Point mutations in a nanobody against a Pseudonocardiaceae PIN domain

The target is a PIN domain-containing protein from Pseudonocardiaceae.

Target sequence: MSFAVDTSVIIASTIVEHEHHAVAHDAMTRATHLPAACLAESWSVLTRAFGLDPVTVGQVITALTKSGRELLVATQEDYAEVFRHGAAIGLRGDIHDALIWQACQRSDVDLVTLDRRWVRRAGQPDRCRYLLDEPA

Starting nanobody, numbered sequentially rather than by an antibody scheme: QVKLEESGGGLVQAGRSLRLSCAASEHFDSDYAYGWFRQAPGKERESVAVIYIFFDTTSYADSVKGRFTISRDNAKKTLYLQMNSLKPEDTAVYYCAARDIQRDGDYSWGQGTQVTVSS

All structures and effects on binding here are computed predictions, not measurements.

The first mutant is S30D, in CDR1 of the nanobody, where the serine only grazes target residues I89 and L91. In silico, affinity declines relative to the starting design, which stays the parent sequence. The aspartate makes the same faint contacts and brushes the target's R121 without forming a salt bridge. It probably pays the cost of bringing a charge near hydrophobic residues and gets little back.

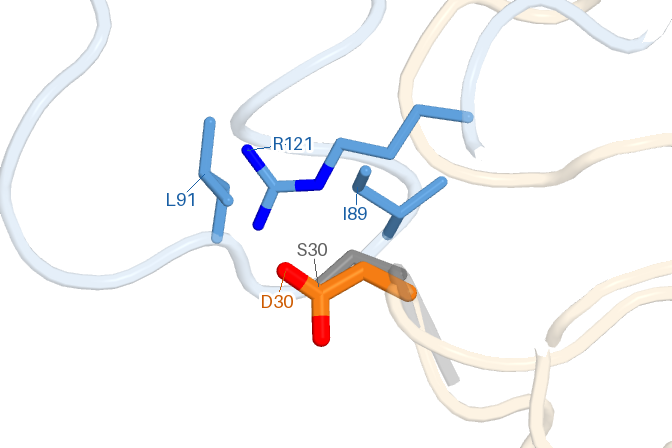
S30D beside target I89, L91 and R121, with the old side chain gray, the new one orange and target residues blue. The close-ups each come from a single predicted structure, whose polar contacts are dashed; only those that persist from model to model count as bonds in the text.

T58W changes a CDR2 threonine whose backbone hydrogen bonds to the target's Q124. With this mutation the nanobody is predicted to bind far worse, and no reliable bound structure emerges. A backbone bond does not require threonine as such, but the bulky indole may keep this stretch of chain from lying against the target.

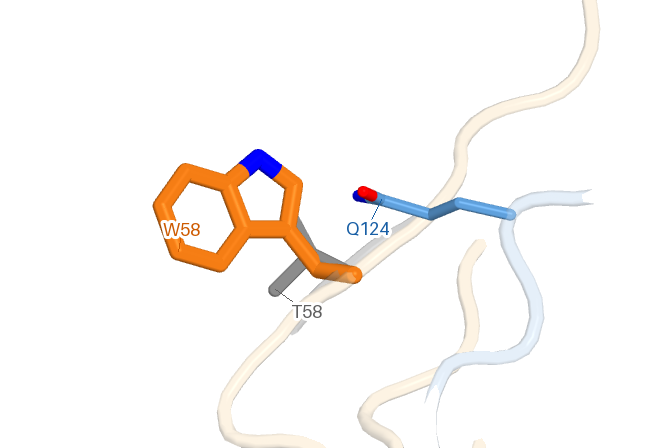
T58W overlaid on the parent pose, with target Q124.

S30K replaces the CDR1 serine, with its light touch on target I89 and L91, by lysine. The model suggests higher affinity than before, and this mutant becomes the parent sequence. K30 packs against L91 and forms a salt bridge with the target's D94, although it also sits near the positive R121. Other contacts shift: the nanobody's F54 trades target A98 for D94, its D31 loses a salt bridge to R121, and its Y52 stops packing on R121. Lysine likely wins because its long carbon chain can lie along the leucine while its tip reaches an acid, which neither serine nor aspartate offers.

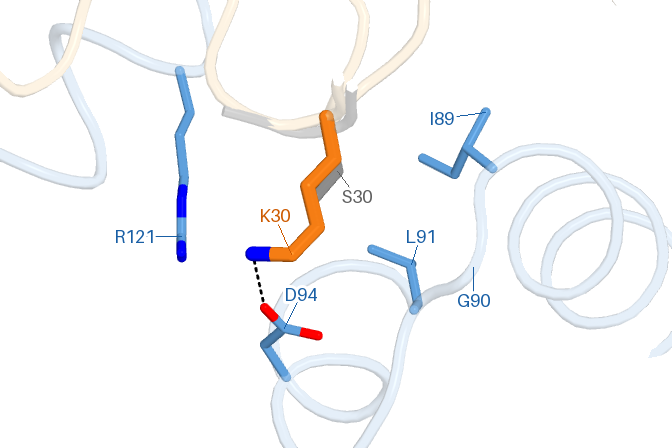
S30K with target I89, G90, L91, D94 and R121.

Y52E puts an acid in place of the CDR2 tyrosine that rests on the target's G123. Checked computationally, it looks like a large downgrade, with no dependable pose. The target has arginines nearby, but a negative charge does not appear to make up for the ring. Glycine has no side chain, so it leaves a flat patch of backbone that an aromatic residue can cover well.

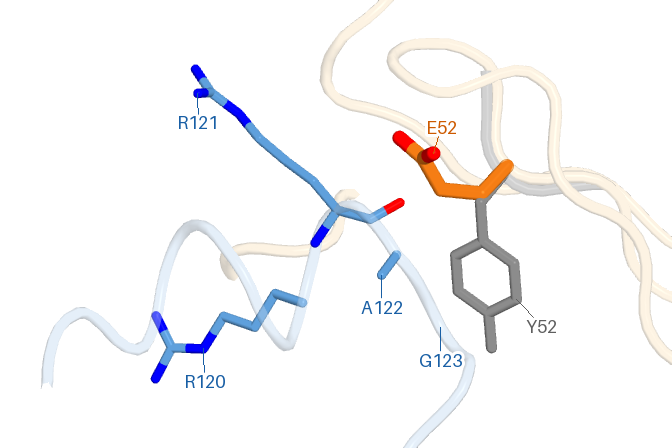
Y52E overlaid on the parent pose, with target R120, R121, A122 and G123.

D104L changes a CDR3 aspartate that has no consistent contact with the target. The predicted grip loosens sharply, and the model cannot place the nanobody with confidence. The contacts don't explain this. The aspartate might help shape the loop, or complement the positive charge around the target's R120.

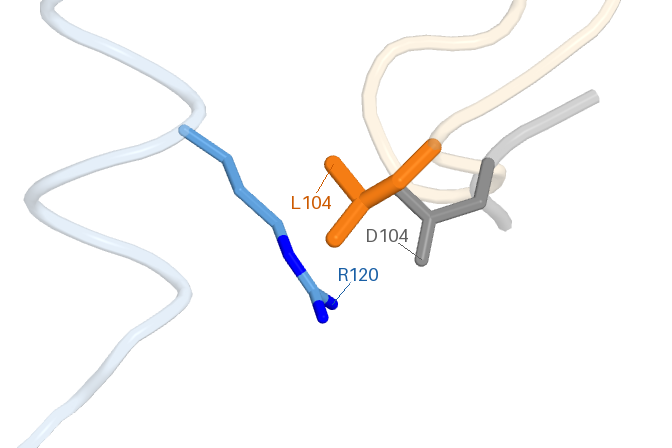
D104L overlaid on the parent pose, with target R120.

Y52K swaps the nanobody tyrosine lying on target G123 for lysine. Computed affinity falls below that of the parent sequence. The lysine still packs on G123, the nanobody's D31 regains its salt bridge to R121, and its Q102 packs on target R117 and hydrogen bonds to that residue's backbone. In CDR2, however, T57 loses contact with target W101 and T58 loses its bond to Q124. My reading is that lysine partly imitates the ring's packing but holds the loop in place less well.

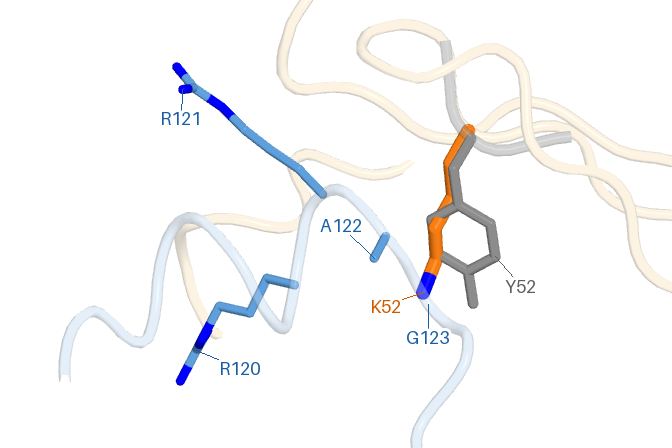
Y52K with target R120, R121, A122 and G123.

F54H alters a CDR2 phenylalanine that packs against target L91, D94 and R121 and bonds to H85 through its backbone. The mutant is expected to bind much more weakly, and it yields no trustworthy complex. Histidine keeps a flat ring, but a smaller and more polar one, probably a poor match for the leucine and the carbon stretch of the arginine.

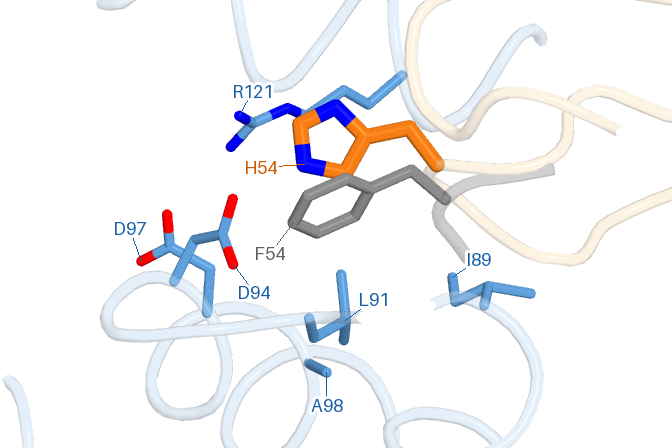
F54H overlaid on the parent pose, with target I89, L91, D94, D97, A98 and R121.

F55Y adds a hydroxyl to the neighboring CDR2 phenylalanine, which nestles among target D97, A98, W101, W118, R121 and A122. The model puts affinity far lower than before and finds no convincing pose. Such a large effect from one oxygen suggests a snug pocket, with no room or no hydrogen bond partner for a hydroxyl.

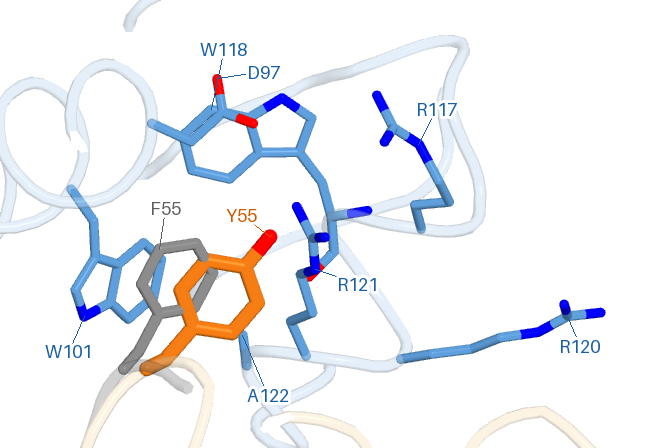
F55Y overlaid on the parent pose, with target D97, W101, R117, W118, R120, R121 and A122.

D56P replaces the CDR2 aspartate that leans on the target's H85. In silico this is a major step down, and the binding mode becomes uncertain. Proline restricts backbone angles and lacks an amide hydrogen, so it may distort the turn that presents the nanobody's F54 and F55. That says little about whether the acid itself is needed.

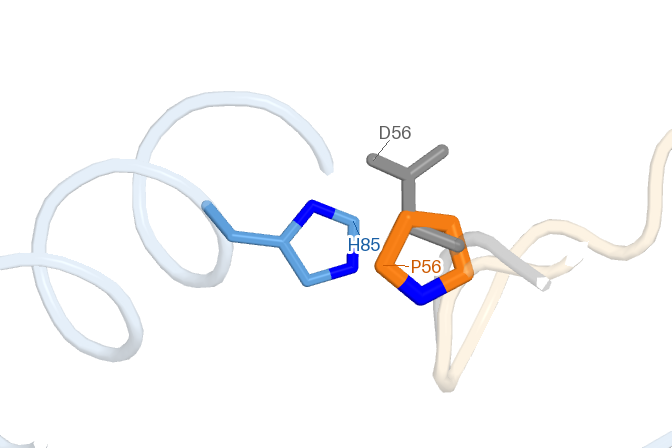
D56P with target H85.

F55V puts a small branched side chain where the nanobody's phenylalanine meets target W101, W118 and the rest of that pocket. The modelled hold on the target weakens greatly, with no well-defined complex. Valine is hydrophobic, but it would probably leave much of the pocket empty.

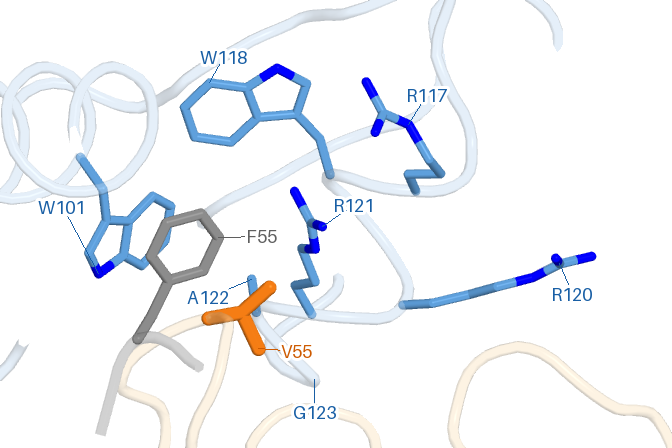
F55V overlaid on the parent pose, with target W101, R117, W118, R120, R121, A122 and G123.

F55I gives the same pocket-filling position a side chain one carbon larger than valine. Predicted affinity drops far below that of the parent sequence, again without a credible pose. Taken with tyrosine and valine, this suggests that the site needs the size and flat shape of phenylalanine along with a nonpolar tip.

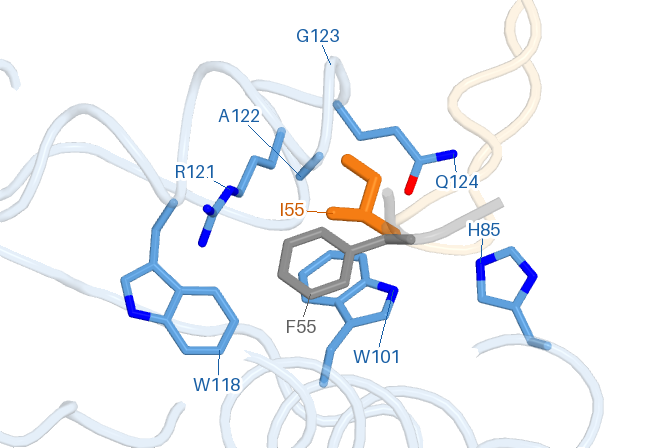
F55I overlaid on the parent pose, with target H85, W101, W118, R121, A122, G123 and Q124.

Y52Q exchanges the nanobody's ring over target G123 for a neutral amide. This version is predicted to bind far worse. Glutamine hydrogen bonds to the backbone of target R120 and R121, but the packing on G123 is gone. Acidic, basic and neutral replacements all fall short, and the least damaging, lysine, is the one seen to keep that packing. Covering this surface therefore seems more valuable than adding polar bonds.

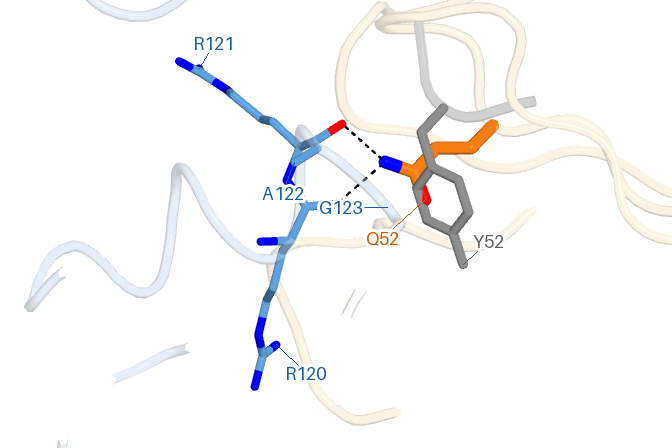
Y52Q with target R120, R121, A122 and G123.

I101E places an acid in CDR3, where isoleucine packs against the target's R120 and R121. The calculation leaves affinity much lower than before and gives no reliable docking. Glutamate beside two arginines sounds attractive, but arginine also has a hydrocarbon stem. The isoleucine likely uses that surface, and an exposed charge pair may be a poor substitute.

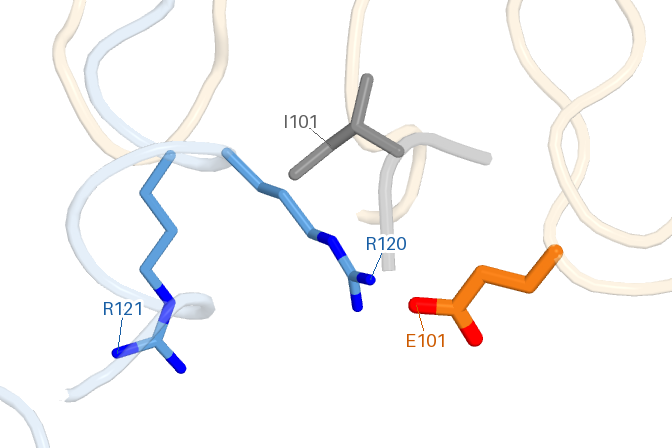
I101E overlaid on the parent pose, with target R120 and R121.

T57V turns a CDR2 hydroxyl into a methyl group. The threonine packs on target W101 and Q124 and hydrogen bonds to the backbone of A122. Computationally, the swap comes out as a large loss. Valine keeps both packing contacts but cannot make that hydrogen bond. The nanobody's T58 also loses its bond to Q124, while its Q102 picks up a contact with target R117. Since the two side chains have almost the same shape, the hydroxyl is very likely what anchors this end of the loop.

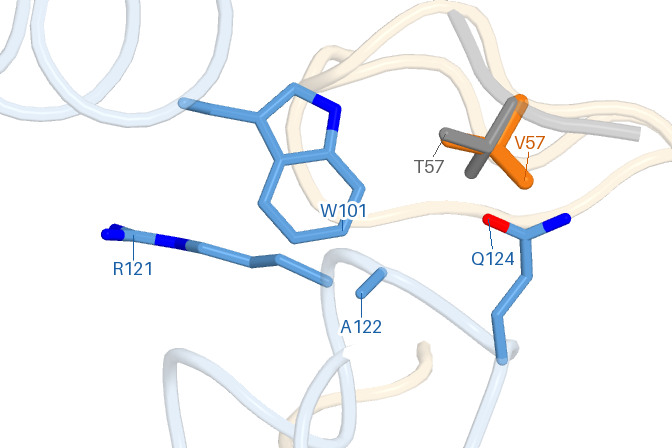
T57V with target W101, R121, A122 and Q124.

F54Y adds a hydroxyl to the nanobody ring that sits against target L91, D94 and R121. The predicted grip loosens. Tyrosine keeps that packing and the backbone bond to target H85, and it adds hydrogen bonds to D94 and R121, but the nanobody's K30 no longer packs on L91. The new bonds may just replace ones to water while disturbing the lysine. As with histidine, a more polar ring seems to suit this spot less well.

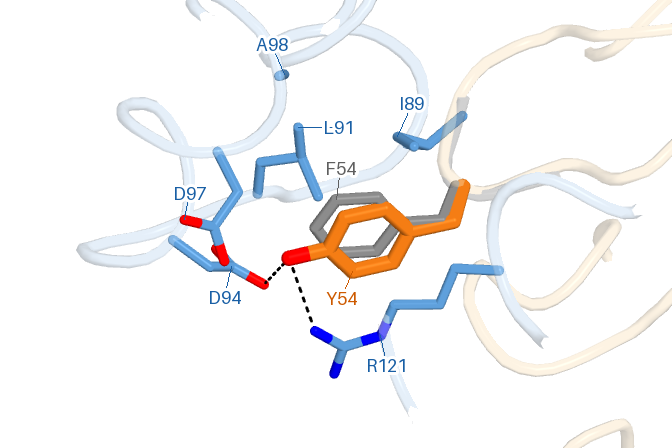
F54Y with target I89, L91, D94, D97, A98 and R121.

Q102F changes a CDR3 glutamine that only skims target R117, R120 and R121. In silico, affinity improves over the parent sequence, and the mutation is kept. The phenylalanine packs against all three arginines, and the backbones of both F102 and its neighbor I101 now hydrogen bond to R120. An aromatic ring can lie on arginine stems and interact with their positive guanidinium groups, which plausibly draws CDR3 into a closer fit.

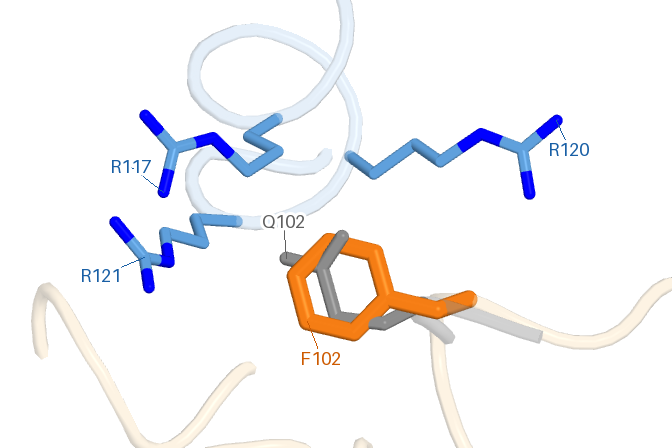
Q102F with target R117, R120 and R121.

The best design overall carries S30K and Q102F. It is predicted to bind far better than the starting nanobody, though confidence in the modelled interface is only moderate.

Final sequence: QVKLEESGGGLVQAGRSLRLSCAASEHFDKDYAYGWFRQAPGKERESVAVIYIFFDTTSYADSVKGRFTISRDNAKKTLYLQMNSLKPEDTAVYYCAARDIFRDGDYSWGQGTQVTVSS

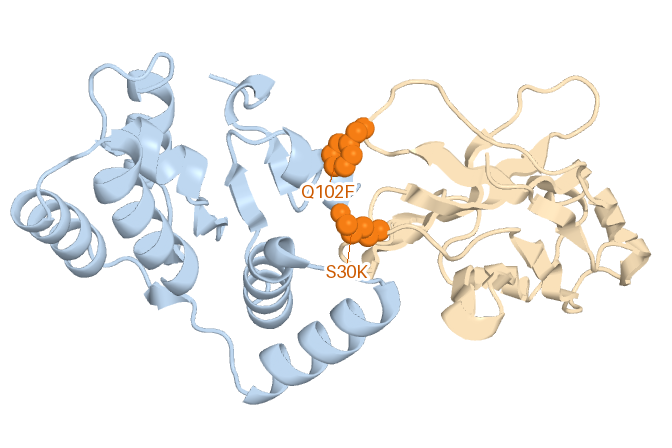
The final complex, with the target pale blue, the nanobody pale orange and the side chains that differ from the start as orange spheres.

For this target, the predictions favor an interface centered on CDR2. The nanobody needs phenylalanine at 55 for the pocket by target W101 and W118, phenylalanine at 54 against L91, tyrosine at 52 over A122 and G123, and the hydroxyl of T57 for the backbone of A122. Backbone bonds from its I53 and F54 to target H85, and from T58 to Q124, frame that loop.

On the flanks, the predictions favor lysine at 30 to reach target D94, and nonpolar side chains at 101 and 102, isoleucine and phenylalanine, against the patch of R117, R120 and R121. The nanobody's D104 is worth keeping, and it forms a salt bridge with R120 in the final model. They argue against acids at nanobody positions 30, 52 and 101, polar rings at 54 and 55, branched aliphatics at 55, proline at 56 and tryptophan at 58, and against giving up good packing to gain a hydrogen bond.